# Side-chain replacements in a minibinder for aminoglycoside N(6')-acetyltransferase type 1

The target, bacterial aminoglycoside N(6')-acetyltransferase type 1: MHVRPVTADDADAWLALRGALWPGSAGDHAAEIEAYFADPPDTSACLVAETSAHGIVGFAEVGVRSHAEECRSSPVGYLEGIYVKPAHRTAGVGRALVLAGERWARGAGCTEMASDRELANEGSGAFHEALGFEESGRIVCYRKAIPGVASAPGVGSR

The starting binder, 64 residues long: RRLTEHEYLVYLSFYEVYARYFRRMFPDAGDIDAAVRAAAAPGSPRYLHHLGRFLRARALLRAQ

Folding the sequences together gives this model.
């Protein structure tokens, strides 16, 4: 199993994996993928996990943001999305994608990695709406320090 | 109400990310307002979500 940057030959696999992660019209994903290859940005990347037996089995999209809510440094690496096909979900593929994203973010000057997900909201919304309140939504924010190349001398020597 | 410095920088970061996104997706738009109008036209859930967060961030930043 090998993690590498996406290439134009991977476009169909990327589209399929994106569609599985973010269900929506193929037009939005297809247009975004086309724009990526037409003018690859310096501030984002797509990484694919490839196997000899099964081809591309997962992907991660990473980017750079100037700031993130739970982070103290700038710029911040941001894990925009990660997906591994169900048949290939082991700690090895997902972990390899995240570690590759961290290497990319460190190369971009980041010392922190952030991510988020929407918190599912069940029947509480109906109760608040009955009382005239509106919930704007909730997200769960994550951060991780990106391991450095070297520590300062004397750190934790005892 | 006024944002803390950190809150301001986070909203500015959201604005910058989404502004770059809309410029990339609508390169023929003459300005960001034109790109935002073009984004609203597709009606996709992804564009509408990003548009909502962008417009909220822009409104909060303009109020400062």
């Amino acid at each position: 199993m090998h993690v590498r940057p996406v290439t134009a030959d991977d476009a169909d696999a990327w589209l399929a994996l994106r569609g599985a992660l973010w269900p929506g019209s193929a037009g939005d994903h297809a247009a975004e993928i086309e724009a990526y290859f037409a003018d690859p940005p310096d501030t984002s990347a797509c990484l694919v996990a490839e196997t000899s037996a099964h081809g591309i089995v997962g992907f991660a999209e990473v980017g750079v943001r100037s700031h993130a809510e739970e982070c103290r440094s700038s710029p911040v690496g941001y894990l925009e999305g990660i997906y591994v096909k169900p048949a290939h979900r082991t700690a090895g593929v997902g972990r390899a994608l995240v570690l590759a994203g961290e290497r990319w973010a460190r190369g971009a000057g980041c010392t922190e990695m952030a991510s988020d997900r929407e918190l599912a909201n069940e029947g509480s919304g109906a109760f608040h709406e009955a009382l005239g309140f509106e919930e704007s939504g909730r997200i769960v924010c994550y951060r991780k320090a990106i391991p450095g190349v070297a520590s300062a001398p004397g750190v934790g020597s005892r | 109400r006024r944002l803390t410095e950190h809150e301001y920088l986070v909203y500015l970061s959201f604005y910058e990310v989404y502004a770059r996104y809309f410029r990339r997706m609508f390169p023929d738009a003459g300005d960001i307002d034109a790109a935002v109008r073009a984004a609203a036209a597709p009606g996709s859930p992804r564009y509408l979500h990003h548009l909502g967060r962008f417009l909220r961030a822009r409104a909060l930043l303009r109020a400062q």

The binder's first helix lay along target residues Arg65 to Glu69 and reached the target helix bearing Asp28 and Glu32. A binder loop and the start of its third helix also met this acidic patch, near target Trp22. All structures and outcomes here came from a structural model and are plausible but untested predictions. Each design was built on, and compared with, the best design so far.

1. Tyr21Phe removed the hydroxyl from a first-helix tyrosine that lay against target Glu32 and hydrogen-bonded to it. Predicted binding was weaker, and the model could not place the binder reliably. Phenylalanine keeps the ring but cannot make that hydrogen bond, which the starting interface may have needed.

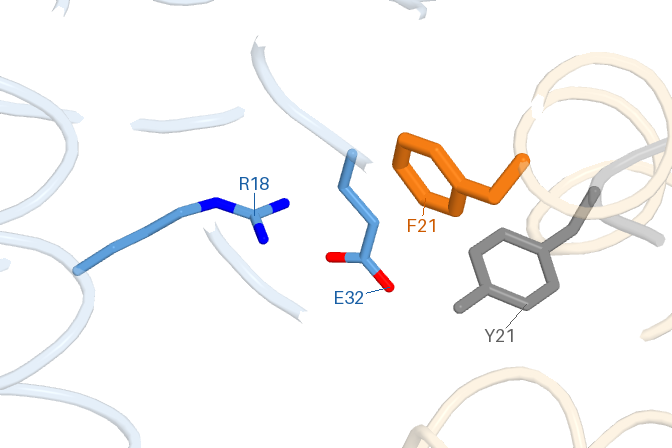
Tyr21Phe overlaid on the earlier pose, with the old side chain gray, the new one orange, and target Arg18 and Glu32 blue. Here and below, any dashes link polar atoms that lie close in one sampled model; the discussion ignores those that don't recur across predictions.

2. Arg46His changed a third-helix arginine that formed a salt bridge with target Glu32 and rested on target Trp22, close to the like charge of target Arg18. The design underperformed in silico and had no dependable pose. Histidine is shorter and mostly uncharged, so it probably could not maintain the bridge.

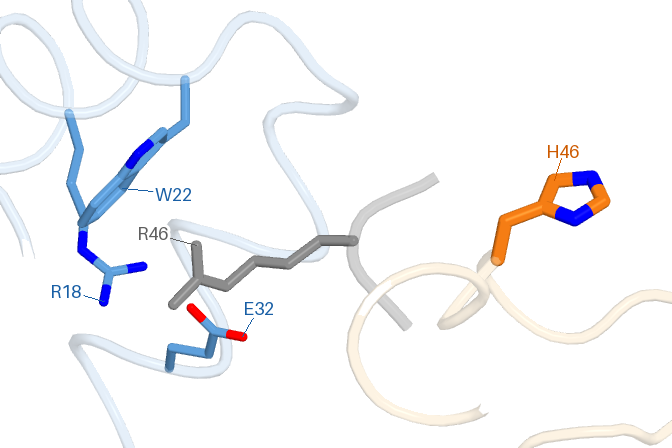
Arg46His overlaid on the earlier pose, with target Arg18, Trp22 and Glu32.

3. Arg46Pro replaced the same bridging arginine, while His49Phe changed a third-helix residue that grazed target Glu118. By the model, this design was less likely to bind, and its placement was uncertain. Proline offers neither a charge nor a backbone hydrogen-bond donor, a plausible cost, although either replacement could have been responsible.

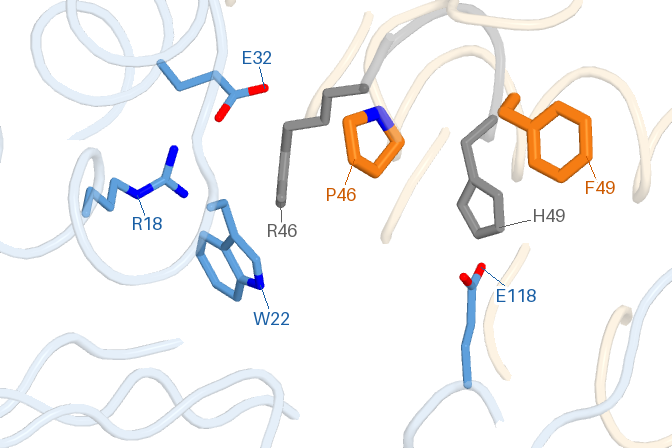
Arg46Pro and His49Phe overlaid on the earlier pose, with target Arg18, Trp22, Glu32 and Glu118.

4. Phe14Gln removed a first-helix ring that leaned on target Arg65, and His49Arg replaced the histidine near target Glu118. The pair was expected to hurt, so the starting binder remained the best design so far. No trustworthy pose emerged to show whether losing the ring or adding the long arginine mattered more.

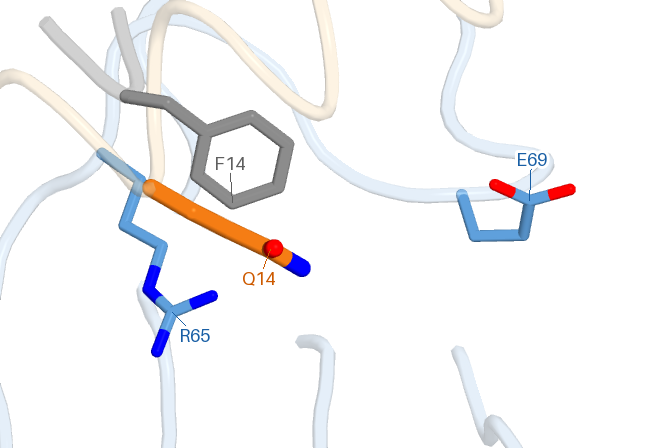
Phe14Gln with target Arg65 and Glu69.

5. Pro42Arg changed a second-helix residue that had no lasting contact with the target. Predicted binding was much stronger, and this became the best design so far. The new arginine made no steady contact either, but binder Arg46 gained a backbone hydrogen bond with target Asp28 and settled against target Asp28 and His29. Removing the rigid proline may have let the neighboring backbone adjust, and a positive charge may have suited the acidic surface.

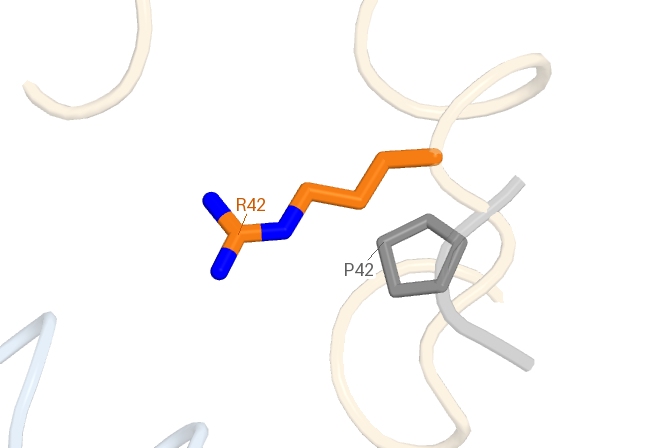
Pro42Arg, with no target residue close enough to be drawn.

6. Val17Gln put a polar side chain where a first-helix valine rested against target Arg65. Predicted affinity was lower. The glutamine kept that contact and hydrogen-bonded to target Arg65 and Glu80, while binder Ser13 lost its close fit against target Ser66. Polar groups must shed water to pair up, and the new bonds perhaps did not repay that cost.

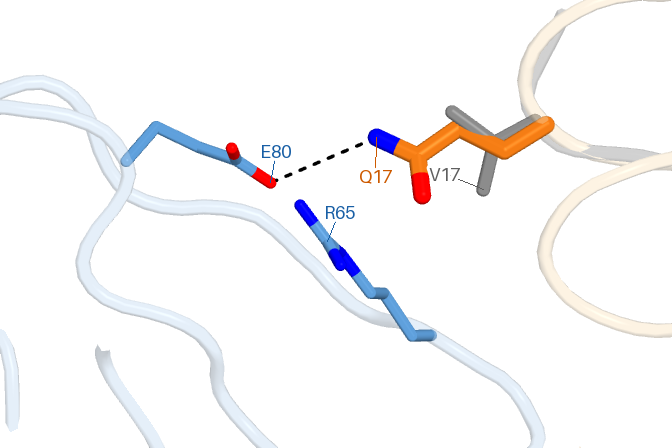
Val17Gln with target Arg65 and Glu80.

7. Phe14Arg replaced a ring that now only brushed target Arg65, and His50Lys changed a third-helix residue at the fringe of target Glu32. The design outperformed its parent in silico, and both replacements were carried forward. Binder Arg14 formed a salt bridge with target Glu69, binder Lys50 stayed marginal, and binder Arg53 gained a bridge to target Asp116. Better charge matching was the likely reason, though neither replacement was tested alone.

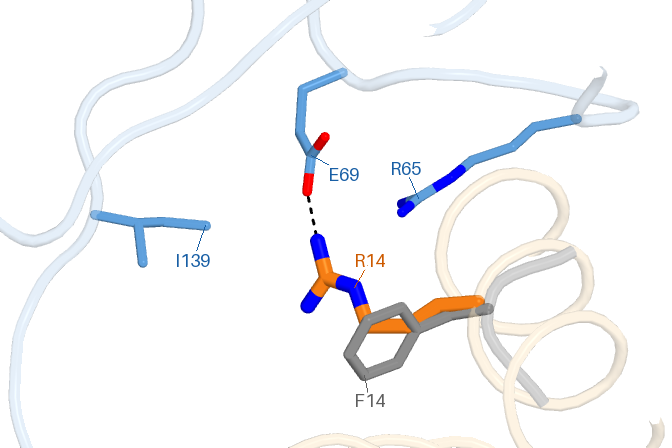
Phe14Arg with target Arg65, Glu69 and Ile139.

8. Tyr18Val and Arg24Ile both altered the first helix. The tyrosine had no regular target partner, whereas the arginine hydrogen-bonded to the backbone of target Ala35 and Asp39 and lay against target Pro41. Predicted binding weakened. The valine made no steady contact, the isoleucine only skimmed target Ala35, and binder Ser13 loosened against target Ser66. Losing the arginine's hydrogen bonds probably contributed, and two beta-branched residues may also have suited the helix poorly.

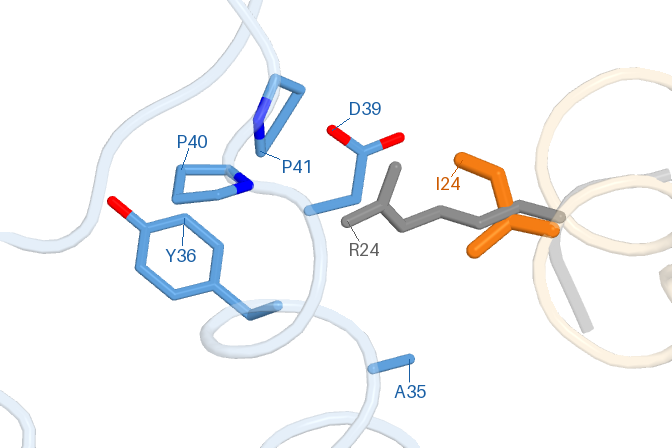
Arg24Ile with target Ala35, Tyr36, Asp39, Pro40 and Pro41.

9. Lys50Tyr exchanged a lysine in glancing contact with target Glu32 for a neutral ring. The model rated this design less likely to bind. The tyrosine was just as peripheral, but the bridge from binder Arg53 to target Asp116 disappeared. Position 50 may therefore have acted indirectly, through overall charge or the seating of the third helix.

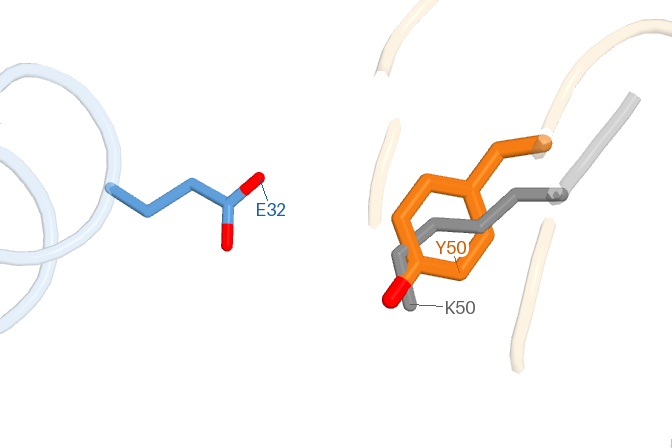
Lys50Tyr with target Glu32.

10. Val10Phe enlarged a first-helix valine nestled against target His67, Ala68 and Glu69. Ser13Asn enlarged a serine that fitted against target Ser66 and His67, hydrogen-bonding to both backbones and to the Ser66 side chain. Predicted affinity was far lower, and the model found no convincing pose. Added bulk probably crowded this close approach to the target loop, though the two effects could not be separated.

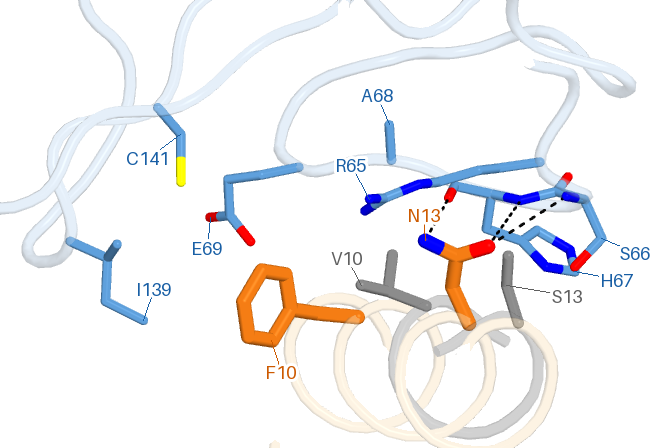
Ser13Asn and Val10Phe with target Arg65 through Glu69, Ile139 and Cys141.

11. His6Val replaced a histidine early in the first helix that hydrogen-bonded to the backbone of target Ala68 and Glu69. This was expected to hurt binding. The valine made no persistent contact, presumably because it was short and had no polar group to offer the loop.

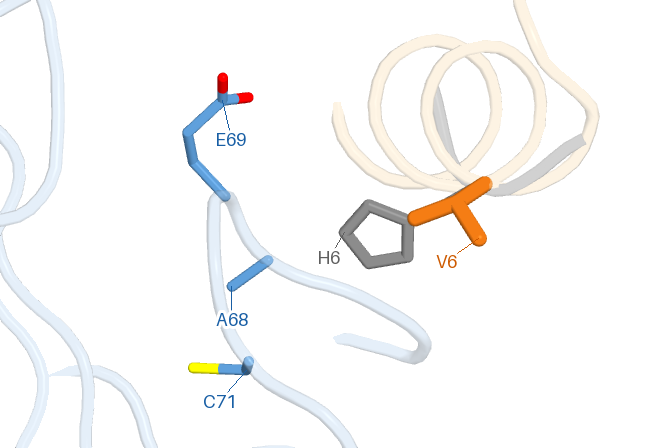
His6Val with target Ala68, Glu69 and Cys71.

12. Leu9Arg changed a first-helix leucine lying against target His67, and Ser13His replaced the serine bonded to target Ser66 and His67. The design underperformed by a wide margin in silico and could not be placed with confidence. A histidine ring was probably too large for the serine's niche, although the arginine may have added to the loss.

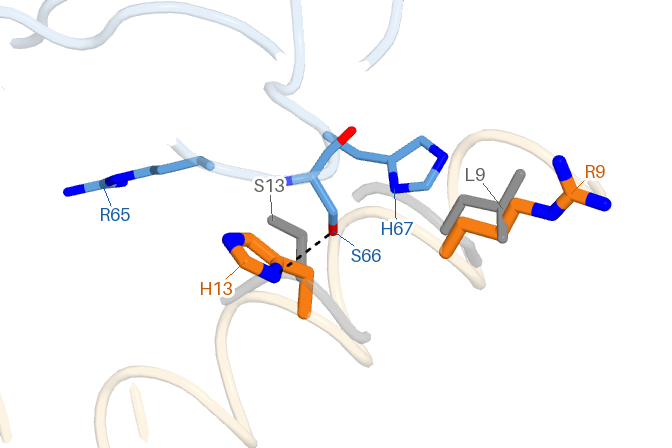
Ser13His and Leu9Arg with target Arg65, Ser66 and His67.

13. Arg20Ala trimmed a first-helix residue that grazed target Thr43 and Val64. Arg46Thr replaced the arginine that bridged to target Glu32 and touched target Ser25, Asp28 and His29. Predicted binding was essentially unchanged, and neither replacement was kept. The threonine made backbone and side-chain hydrogen bonds with target Ser25. Binder Arg42 gained a salt bridge to target Asp28, while binder Pro45 and Tyr47 met target Gly24 and Asp28, respectively. These contacts, with less repulsion from target Arg18, may have offset the lost bridge.

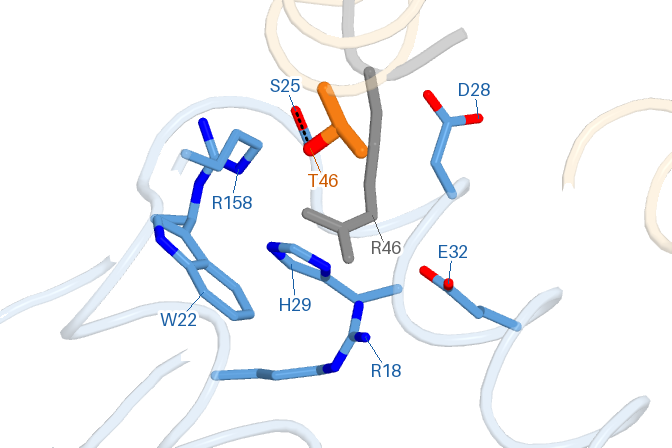
Arg46Thr with target residues including Arg18, Trp22, Ser25, Asp28, His29 and Glu32.

14. Tyr21Phe again removed the hydroxyl bonded to target Glu32, now together with Tyr47Phe, at a third-helix position lightly touching target Asp28. Predicted affinity was higher, making this the best design so far. Binder Phe21 still lay against target Glu32, and binder Phe47 settled onto target Asp28. Binder Arg42 bridged to that aspartate, and binder Pro45 met target Gly24. Binder Arg46 traded its packing against target Ser25 for a backbone hydrogen bond, while binder Ser13 eased away from target Ser66. Since Tyr21Phe alone had underperformed in the starting binder, Tyr47Phe or the replacements already kept may have made the hydroxyl dispensable.

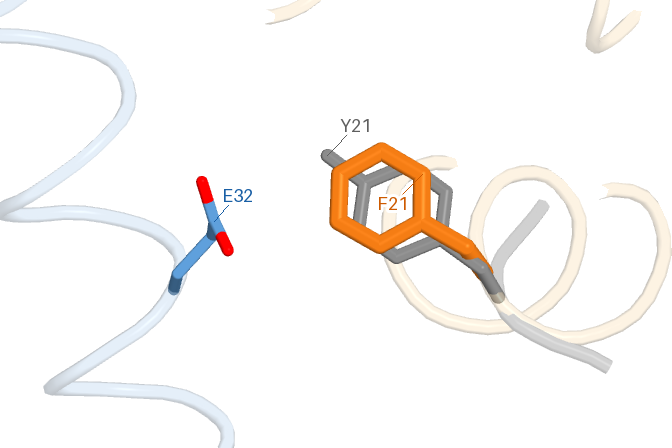
Tyr21Phe with target Glu32.

15. Ser13Asn, this time alone, replaced the serine that hydrogen-bonded to the backbone of target Ser66 and His67. Predicted binding was weaker. The asparagine touched target Arg65 and Ser66 and kept a bond to the Ser66 side chain, but both backbone bonds were gone. Serine's short reach apparently matched this loop better than a longer amide did.

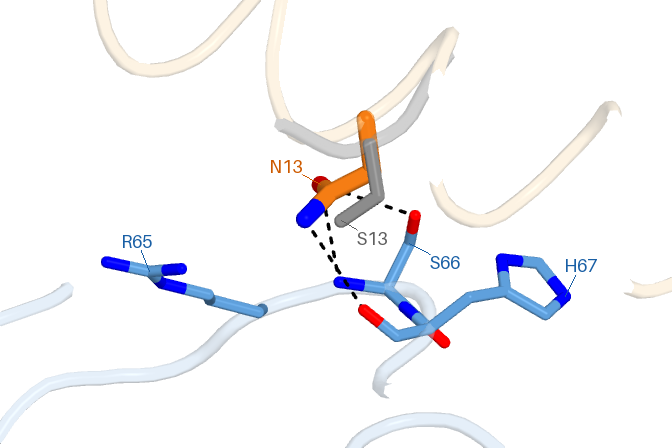
Ser13Asn with target Arg65, Ser66 and His67.

16. Leu9Arg replaced the leucine beside target His67, and Arg56Asn removed a third-helix arginine that formed a salt bridge with target Glu135. The result was less likely to bind, by the model. Binder Arg9 still lay against target His67, but the asparagine found no steady partner. Binder His49 lost its packing with target Glu118, although binder Ser13 regained its fit against target Ser66. The missing bridge was a likely cause, but a cost from Leu9Arg could not be excluded.

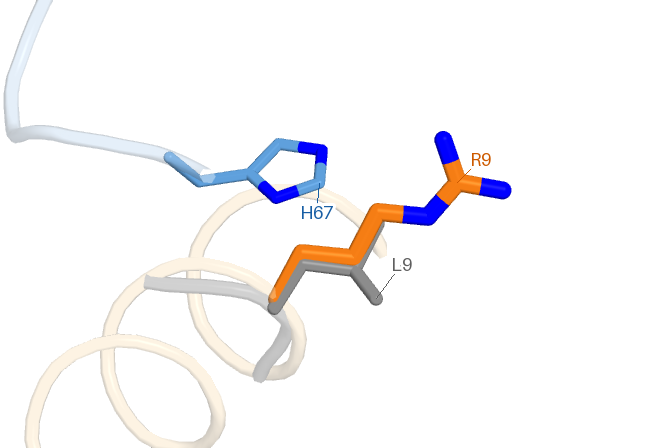
Leu9Arg with target His67.

17. Tyr18Met changed a residue at the edge of target Arg65, and Ser44Asn changed a loop serine hydrogen-bonded to target Asp28. Predicted affinity fell. The methionine stayed peripheral, while the asparagine kept the bond and also touched target Ser25. However, binder Pro45 left target Gly24, binder Arg46 lost its backbone bond with target Ser25, and binder Arg53 lost a bridge to target Glu118. The larger loop residue may have nudged the third helix out of place.

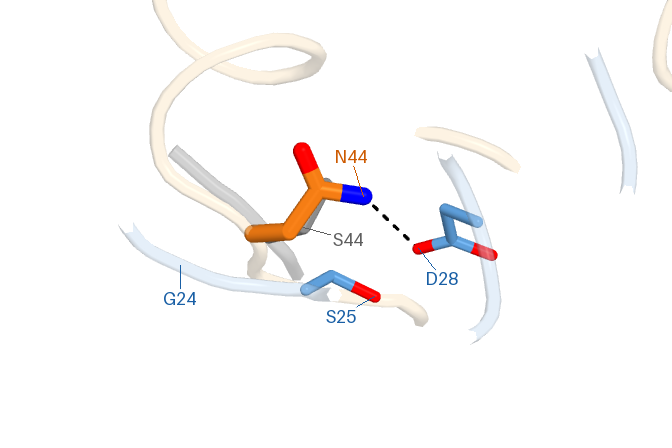
Ser44Asn with target Gly24, Ser25 and Asp28.

18. Tyr15Met altered a first-helix residue with no stable target contact, and Leu48Gln replaced a third-helix leucine resting on target Phe127. Predicted binding was far weaker. Neither new residue held a contact, the binder shifted, and binder His49 no longer sat against target Glu118. A polar amide probably suited the aromatic patch poorly, though Tyr15Met might also have disturbed the binder's own fold.

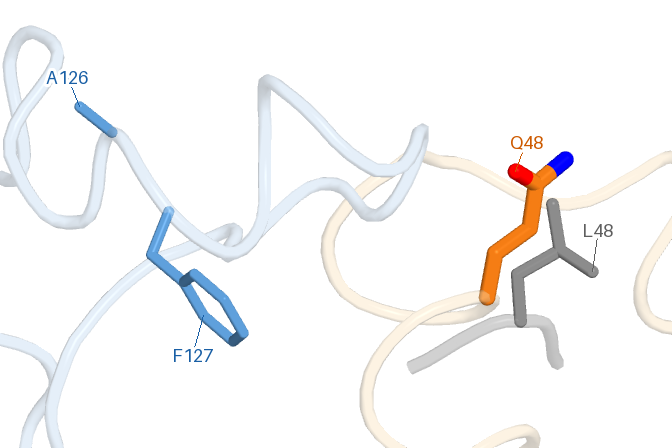
Leu48Gln with target Ala126 and Phe127.

The best design overall was design 14, which carried Phe14Arg, Tyr21Phe, Pro42Arg, Tyr47Phe and His50Lys. It far outperformed the starting binder in silico, and its interface was modelled with confidence.

Its sequence: RRLTEHEYLVYLSRYEVYARFFRRMFPDAGDIDAAVRAAAARGSPRFLHKLGRFLRARALLRAQ

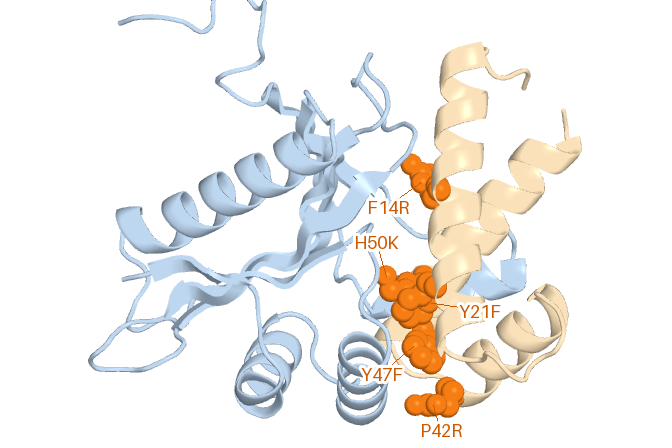
The whole final complex, with the target pale blue, the binder pale orange, and side chains that differ from the start as orange spheres.

Along the first helix, the predictions favored a close fit to target Arg65 through Glu69. That meant a small hydrogen-bonding serine at binder position 13, nonpolar side chains at 9, 10 and 17, and histidine over valine at 6. Farther along, a ring at binder position 21 and a methionine at 25 covered target Glu32, while an arginine at 24 reached the target backbone.

The predictions also favored positive charges facing the target's acidic residues. Binder Arg14 paired with target Glu69, Arg42 with target Asp28, Arg46 with target Glu32, Arg53 with target Asp116 and Glu118, and Arg56 with target Glu135. Lysine was preferred to tyrosine at binder position 50, and threonine was tolerated at 46 in a design where neighboring contacts grew. Binder Ser44 and Phe47 also engaged target Asp28, while binder Leu48 and Leu55 supplied nonpolar partners for target Phe127 and Phe133.

By the model, the things to avoid were proline at binder position 42, a side chain larger than serine at 13, and glutamine at 17. Paired replacements also argued, less directly, against bulk at 10 or 44, a polar residue at 48, and removing the arginines at 24 or 56. New hydrogen bonds did not by themselves raise predicted affinity, and a replacement that underperformed alone could still belong to a better combination.